Interviewer: The target is a histidine kinase from Flavobacteriaceae, possibly a single domain of it: MSKHDFESAITKLISLKNSFDVFLKNNASQDSFEKIESDTEFGKAVAEIFNENKDNPNAKNLDFQYKKLIQIANDIQHLKTVNDNTLPDWLEDELEAVFKKIKDLLAILEKELN

The starting antibody Fv, numbered sequentially along each chain, is: VH: EVQLVESGGGLVQPGGSLRLSCAASGYTDTDLDINWVRQAPGKGLEWVGWIDSLTGEATYAADFKRRFTFSLDTSKSTAYLQMNSLRAEDTAVYYCAKMHYLRFSKIGFMYVWGQGTLVTVSS VL: DIQLTQSPSSLSASVGDRVTITCSASQDVRSGLNWYQQKPGKAPKVLIYFANQLFSGVPSRFSGSGSGTDFTLTISSLQPEDFATYYCQQGYSDPFTFGQGTKVEIK

Co-folded model of the target and the binder:
Amino acid sequence: MSKHDFESAITKLISLKNSFDVFLKNNASQDSFEKIESDTEFGKAVAEIFNENKDNPNAKNLDFQYKKLIQIANDIQHLKTVNDNTLPDWLEDELEAVFKKIKDLLAILEKELN
Amino acid sequence: EVQLVESGGGLVQPGGSLRLSCAASGYTDTDLDINWVRQAPGKGLEWVGWIDSLTGEATYAADFKRRFTFSLDTSKSTAYLQMNSLRAEDTAVYYCAKMHYLRFSKIGFMYVWGQGTLVTVSS
Amino acid sequence: DIQLTQSPSSLSASVGDRVTITCSASQDVRSGLNWYQQKPGKAPKVLIYFANQLFSGVPSRFSGSGSGTDFTLTISSLQPEDFATYYCQQGYSDPFTFGQGTKVEIK
């Protein structure tokens, strides 16, 4: 019997990514970004997986990648507060890479823990 | 709008001490990461150091490490530069500059500057 | 410490000229190279950040390019208000050093 609902975690990740995509596309939507910053639903899922699997390297990496995602979000927010222009491509690319890594880690952990 | 106002400059004798203030005002969505930059008369810009408002850690250029101390009073949105054992070559306009430092990317730029305060070290 | 070397140290130009200033870093700074303008008696102001990003309100005749160690600031058509001193500065690795400056003077 699995203690972790990876389907729910993936759904929360997709919702979070959609919020990022809306914010990036709309460029000036403060409401979209406030939702990203205040949304703890995916963060709770990550914390639950990590807290119950602290010695698992993939759970540790999931926690690390989520914290990295939040730092990237803060970098983006910084730049948008002083400039309405497009973001550097390398920052957008890094954001996409972190989302892909998190998705891959959830798939690995689902196989390992279920 | 973020603004920075330096104060505390003036005439001081060699060996003396002076404390500069950098007061920040206006809206800010970012940390108060303050750099100190000086410019001697007729010379270029020289980075003195910065204080990272998230960690509270100060980093100094090597020439200032033993004589200058940075601090930050977040309740007053004010950074301080304590200068001790002042020398004639410390005569300069001292600017504070607010940095957008991107924590993940580990790069930044100084997007708001004060108008500077003059320090004259003369016997 | 990362040393930044600007070239030229000064230049004379006429209104309408295309002006190019280079900055060479002693170590890789990725895209962490910024450009500032300073007029006499005034504080510096940022023009270009992260190599090629135009700061809000800066005229589009200013542009930046480069990555790693070699960077360029270009003014496509010099205007009277552009006669100033220009500094590159790296924001990648503290100490966050400045170049020595490039003075752009009226010819």
């Amino acid at each position: 019997m699995s203690k972790h609902d990876f389907e729910s975690a993936i759904t929360k990740l997709i919702s979070l990514k959609n919020s990022f995509d809306v914010f990036l596309k709309n460029n000036a939507s403060q409401d979209s970004f406030e939702k990203i910053e205040s949304d703890t639903e995916f963060g709770k899922a990550v914390a639950e997986i990590f807290n119950e699997n602290k010695d698992n390297p993939n759970a540790k990496n999931l926690d690390f990648q989520y914290k990295k995602l939040i730092q990237i979000a803060n970098d983006i927010q910084h730049l948008k507060t002083v400039n309405d222009n497009t973001l550097p491509d390398w920052l957008e690319d890094e954001l996409e890479a972190v989302f892909k890594k998190i998705k891959d880690l959830l798939a690995i952990l689902e196989k390992e823990l279920n | 709008e973020v603004q920075l106002v330096e104060s505390g400059g003036g005439l001081v004798q060699p060996g003396g001490s002076l404390r500069l203030s950098c007061a920040a005002s206006g809206y800010t969505d970012t940390d108060l990461d303050i750099n100190w930059v000086r410019q001697a008369p007729g010379k270029g810009l020289e980075w003195v150091g910065w204080i990272d408002s998230l960690t509270g850690e100060a980093t100094y250029a090597a020439d200032f490490k033993r004589r200058f101390t940075f601090s930050l009073d977040t309740s007053k949105s004010t950074a301080y530069l304590q200068m001790n054992s002042l020398r004639a070559e410390d005569t300069a306009v001292y600017y504070c500059a607010k940095m957008h430092y991107l924590r993940f990317s580990k790069i930044g730029f100084m997007y708001v500057w004060g108008q500077g305060t003059l320090v004259t070290v003369s016997s | 410490d990362i040393q930044l070397t600007q070239s030229p140290s000064s230049l004379s130009a006429s209104v309408g000229d295309r002006v190019t200033i280079t900055c060479s870093a002693s170590q890789d700074v990725r895209s962490g190279l910024n450009w500032y303008q300073q007029k006499p008696g005034k504080a510096p102001k940022v023009l270009i950040y992260f190599a090629n990003q135009l700061f809000s309100g800066v005229p589009s005749r200013f542009s930046g390019s480069g990555s790693g160690t070699d960077f360029t600031l270009t003014i496509s058509s010099l205007q009277p208000e552009d006669f100033a001193t220009y500094y590159c500065q790296q924001g990648y690795s503290d100490p966050f050093t400045f170049g020595q400056g490039t003075k752009v003077e009226i010819k």

Designer: All structures and outcomes here come from computation, and no affinity has been measured.

Interviewer: What affinity change is expected from light serine 56 to phenylalanine?

Designer: None to speak of. The serine only grazes target Val82 from CDR-L2, and the larger ring does no more. We keep serine.

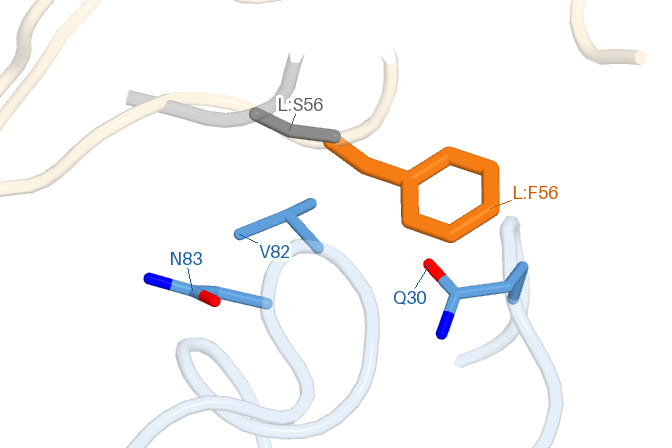
Light serine 56 to phenylalanine near target Gln30, Val82 and Asn83, with the old side chain gray, the new one orange and target residues blue. In every panel, a dashed line is a polar contact in that particular model; the text counts only contacts that most of the models share.

Interviewer: How does heavy leucine 102 to lysine rank against the reference?

Designer: Far below it in predicted binding. This CDR-H3 leucine rests against target Asp75, His78 and Leu79, whereas the mutant cannot be placed reliably. Despite the nearby aspartate, a charged side chain probably suits this partly hydrophobic spot poorly. Leucine stays.

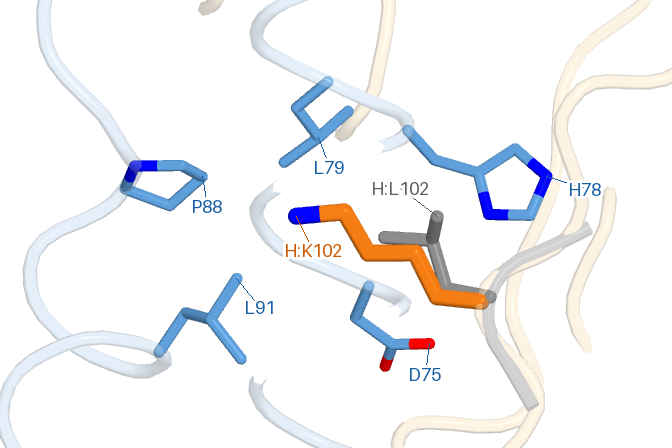
Heavy leucine 102 to lysine, laid onto the earlier pose, with target Asp75, His78 and Leu79.

Interviewer: With light phenylalanine 50 to tyrosine, is the complex more or less stable?

Designer: About equally stable, by prediction. This CDR-L2 ring trades target Leu79 for Trp90. Light Ser31 also reaches Trp90, and heavy His100 gains a hydrogen bond to the target's His78 backbone, but heavy Leu102 loses target His78 and Leu79. The gains and losses seem to cancel, and phenylalanine remains.

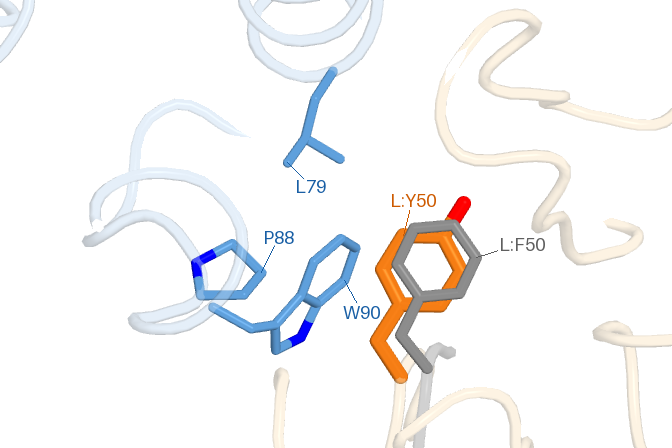
Light phenylalanine 50 to tyrosine, with target Leu79, Pro88 and Trp90.

Interviewer: What does heavy tyrosine 111 to aspartate do to affinity?

Designer: A large decrease is predicted. The CDR-H3 tyrosine lies against target Val82, and the mutant has no dependable binding pose. A short, charged group is presumably a poor substitute for a ring covering a hydrophobic side chain. We keep tyrosine.

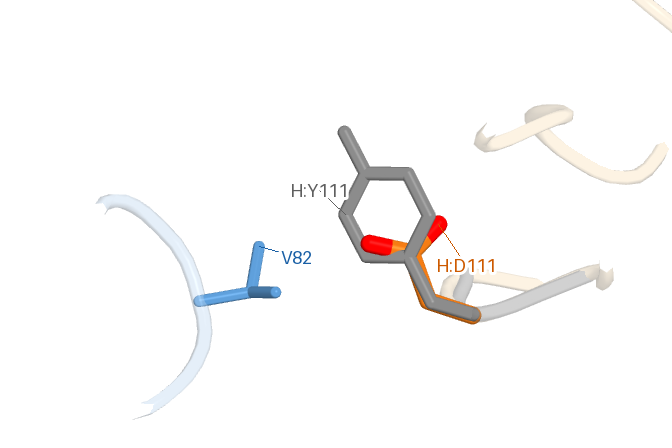
Heavy tyrosine 111 to aspartate, laid onto the earlier pose, with target Val82.

Interviewer: Where does light glutamine 53 to methionine rank?

Designer: Above the reference in modelled binding. From CDR-L2, glutamine touches Pro88 in a target loop, while methionine reaches both Pro88 and Thr86. A flexible, nonpolar chain plausibly fits the proline ring and threonine methyl better than an amide does. This mutant becomes the reference.

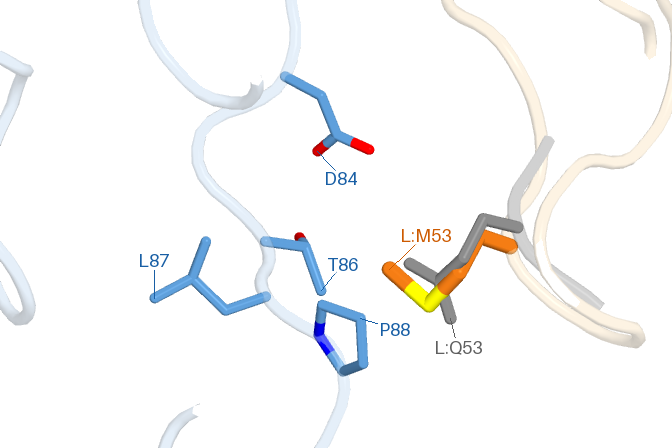
Light glutamine 53 to methionine, with target Asp84, Thr86, Leu87 and Pro88.

Interviewer: Does heavy tyrosine 101 to phenylalanine alter the stability of the complex?

Designer: It is predicted to be about as stable. Neither ring at this CDR-H3 position makes lasting contact with the target, so the hydroxyl appears dispensable. Heavy His100 gains a hydrogen bond to the target's His78 backbone, without evident benefit. Tyrosine stays.

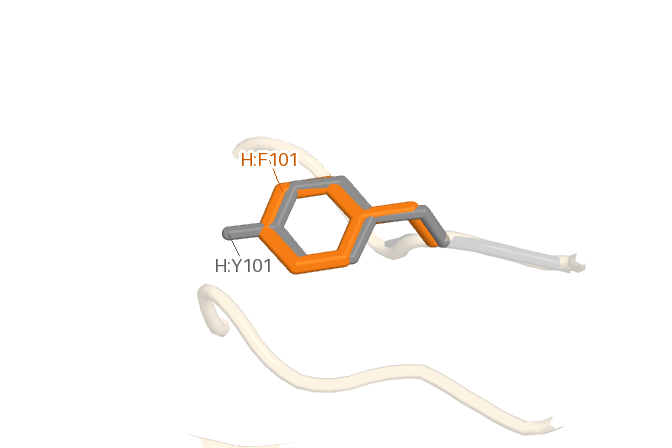
Heavy tyrosine 101 to phenylalanine, with no target residue close enough to draw.

Interviewer: What affinity change is expected from heavy aspartate 29 to serine?

Designer: Hardly any. The CDR-H1 aspartate has no consistent partner, and serine merely brushes the target's Asp31. Elsewhere, heavy His100 bonds to the target's His78 backbone and light Tyr49 meets target Leu79, while heavy Phe104 loses target Glu94. The reference is unchanged.

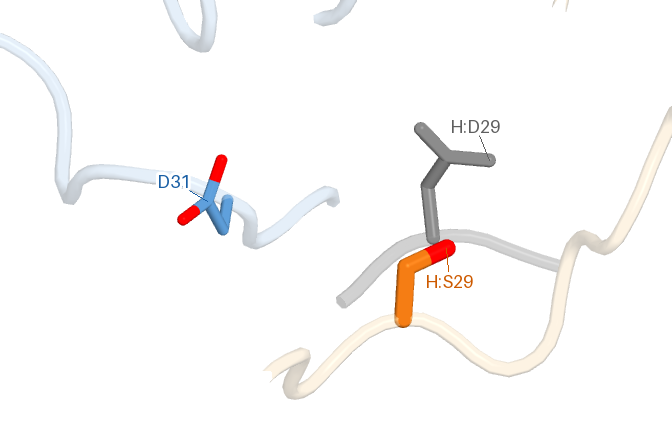
Heavy aspartate 29 to serine, with target Asp31.

Interviewer: How does heavy serine 105 to histidine compare with the reference?

Designer: It ranks higher in predicted binding. The CDR-H3 serine hydrogen-bonds to target Asp75 through both backbone and side chain, and touches Trp90. Histidine preserves all that, adds packing against Ile72, Asp75 and Glu94, and hydrogen-bonds to Glu94. Its polar ring seems able to fill more space while linking two acidic residues.

Heavy Asp29, His100 and Tyr101 also gain contacts with target His78, although heavy Phe104 loses target Glu94 and light Phe50 loosens from target Trp90. This is the new reference.

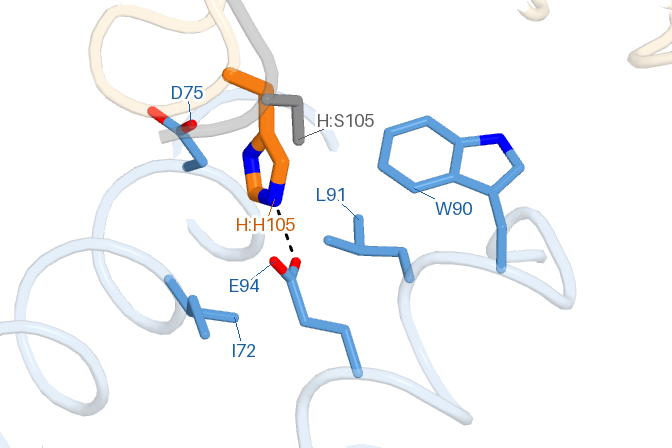
Heavy serine 105 to histidine, with target Ile72, Asp75, Trp90 and Glu94.

Interviewer: How stable is the complex with heavy isoleucine 107 to leucine, light tyrosine 49 to aspartate and light phenylalanine 50 to valine together?

Designer: Much less stable in the prediction, and the pose shifts. Heavy Leu107, in CDR-H3, sits more firmly on target Trp90 than isoleucine does. Light Asp49, in the framework, keeps tyrosine's hydrogen bond to target Asn83 but loses Leu79, and light Val50 gives up phenylalanine's faint touch on that same leucine. Heavy His100 loses target Val82. Uncovering Leu79 may be costly, but no single mutation can be blamed, and none is kept.

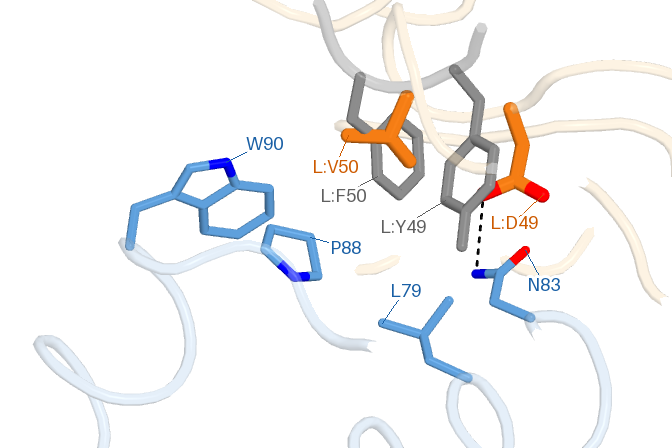
Light tyrosine 49 to aspartate and phenylalanine 50 to valine, with target Leu79, Asn83, Pro88 and Trp90.

Interviewer: What happens to affinity with heavy aspartate 31 to asparagine?

Designer: No real change is expected. Both CDR-H1 side chains just skim target His78, so the charge seems unimportant. Heavy Tyr101 loses its backbone hydrogen bond to that histidine at no apparent cost. Aspartate stays.

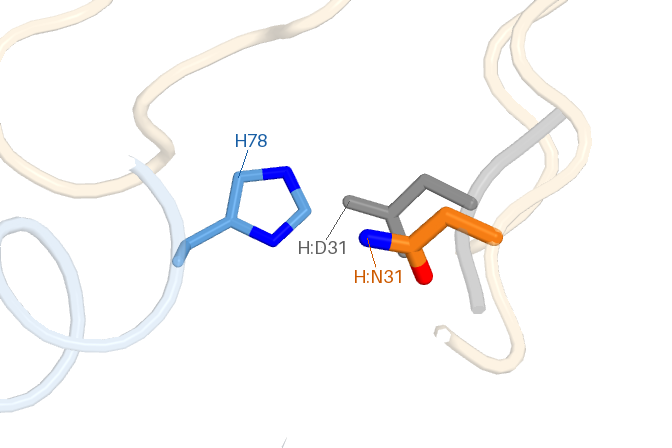
Heavy aspartate 31 to asparagine, with target His78.

Interviewer: Where does a mutant rank that combines heavy aspartate 29 to serine, leucine 102 to methionine and phenylalanine 104 to tryptophan?

Designer: Level with the reference in computed binding. Heavy Met102 keeps target Asp75 and adds Leu91. Heavy Trp104, in CDR-H3, retains phenylalanine's contacts with target Lys68, Gln71, Ile72 and Asp75, and reaches Phe64. However, heavy Ser29 gives up target His78, and hydrogen bonds from heavy His100, Tyr101 and His105 are lost. The new hydrophobic side chains appear tolerated in this combination, but we adopt none of the mutations.

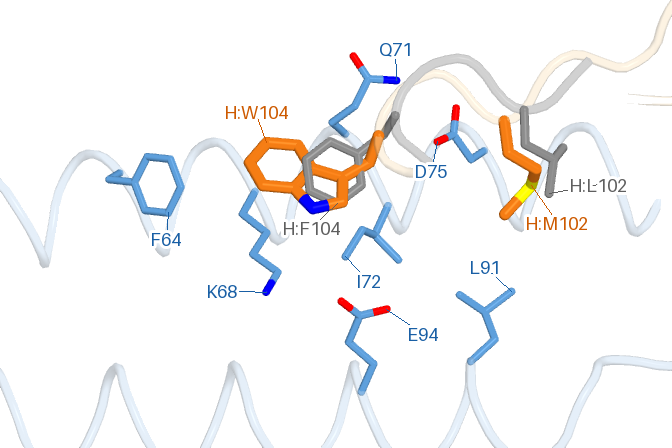
Heavy phenylalanine 104 to tryptophan and leucine 102 to methionine, with target Phe64, Lys68, Gln71, Ile72, Asp75 and Leu91.

Interviewer: Is the complex more or less stable with heavy phenylalanine 104 to leucine, heavy tyrosine 111 to isoleucine and light phenylalanine 50 to proline?

Designer: Far less stable, by prediction. In the reference, heavy Phe104 lies along target Lys68, Gln71 and Ile72, heavy Tyr111 covers target Val82, and light Phe50 skirts target Leu79, Pro88 and Trp90. The mutant yields no trustworthy pose. Removing three rings may sacrifice too much surface, and proline may distort CDR-L2, but the effects cannot be separated. The reference stands.

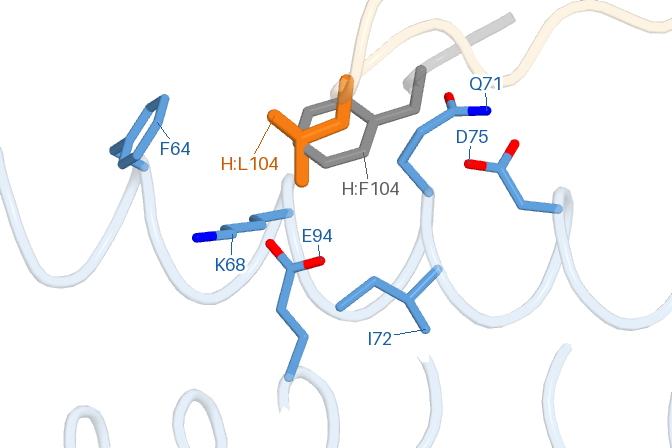
Heavy phenylalanine 104 to leucine, with target Lys68, Gln71, Ile72 and Asp75.

Interviewer: What affinity change is predicted for heavy aspartate 31 to serine?

Designer: Essentially none. Like aspartate and asparagine, serine makes only glancing contact with target His78, which suggests that any of these small polar residues will do. We keep aspartate.

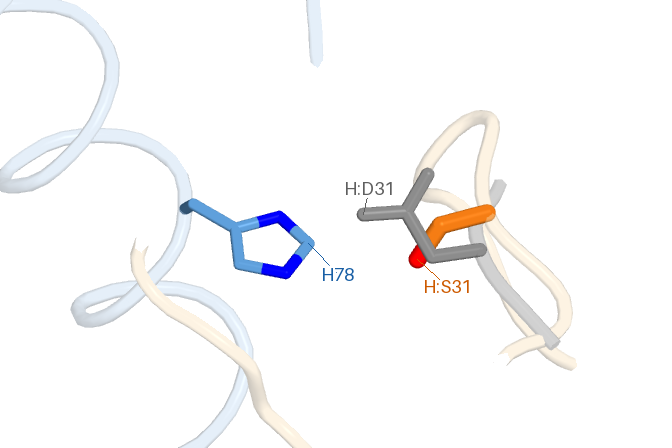
Heavy aspartate 31 to serine, with target His78.

Interviewer: How does light tyrosine 49 to leucine rank?

Designer: Far below the reference in modelled binding. Tyrosine presses against target Leu79 and hydrogen-bonds to Asn83, while leucine scarcely reaches either. New contacts from light Ser56 to target Asn83 and heavy Asp29 to target Phe33 do not compensate. Tyrosine probably suits this spot by offering both a broad ring and a polar tip, and it stays.

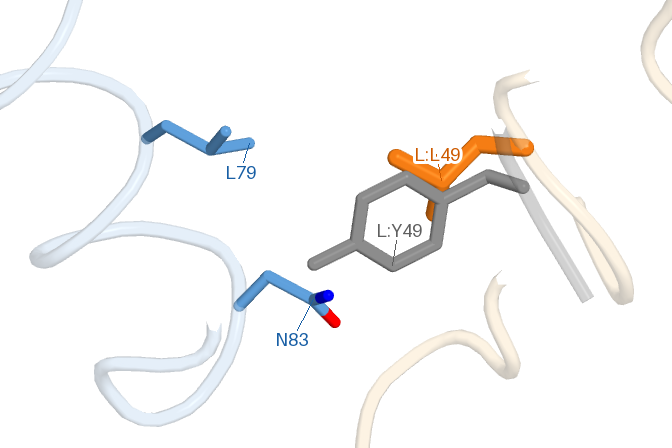
Light tyrosine 49 to leucine, with target Leu79 and Asn83.

Interviewer: How stable is the complex with heavy aspartate 29 to serine, methionine 99 to arginine and histidine 100 to isoleucine?

Designer: More stable, according to the prediction. Heavy Ile100, in CDR-H3, keeps histidine's packing against target His78, Leu79 and Val82 but drops its hydrogen bonds to Thr81 and the His78 backbone. Heavy Ser29 loses target His78, and neither residue at heavy 99 consistently touches the target. A nonpolar side chain may suit Leu79 and Val82, but the contacts do not explain the gain, and no one mutation can take credit. All three are carried forward.

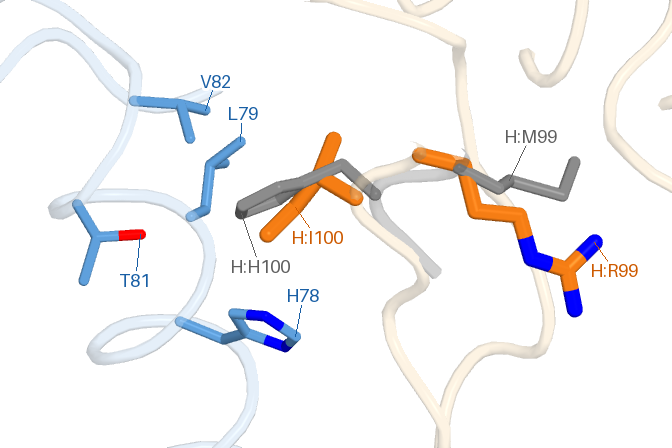
Heavy histidine 100 to isoleucine and methionine 99 to arginine, with target His78, Leu79, Thr81 and Val82.

Interviewer: Which design is best overall?

Designer: That mutant, with light Met53 and heavy Ser29, Arg99, Ile100 and His105. It has a confidently modelled interface and ranks far above the start in predicted binding.

Its sequence is: VH: EVQLVESGGGLVQPGGSLRLSCAASGYTSTDLDINWVRQAPGKGLEWVGWIDSLTGEATYAADFKRRFTFSLDTSKSTAYLQMNSLRAEDTAVYYCAKRIYLRFHKIGFMYVWGQGTLVTVSS VL: DIQLTQSPSSLSASVGDRVTITCSASQDVRSGLNWYQQKPGKAPKVLIYFANMLFSGVPSRFSGSGSGTDFTLTISSLQPEDFATYYCQQGYSDPFTFGQGTKVEIK

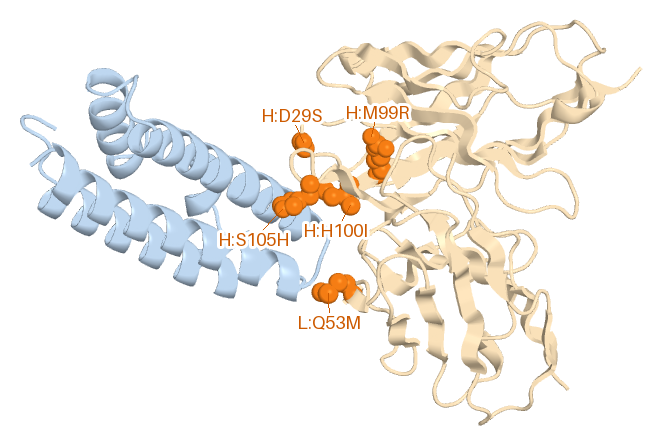
The final complex, with the target pale blue, the binder pale orange and side chains that differ from the start as orange spheres.

Interviewer: What does this target want from a binder?

Designer: The predictions favor CDR-H3 lying against the target's helices, with backbone hydrogen bonds from heavy 103 to 105 holding target Asp75. They favor histidine at heavy 105, bridging target Asp75 and Glu94, and methionine at light 53, against the loop from target Thr86 to Pro88.

Around target Leu79 and Val82, they favor tyrosine at light 49, which also bonds to target Asn83, tyrosine at heavy 111, and a hydrophobic residue at heavy 102. Isoleucine at heavy 100 and rings at heavy 104 and light 50 also look suitable, though their individual worth is not isolated.

The mutations at heavy 31, heavy 101 and light 56 make little predicted difference. Avoid lysine at heavy 102, aspartate at heavy 111, and replacing the interface's aromatic rings with smaller side chains, particularly at light 49.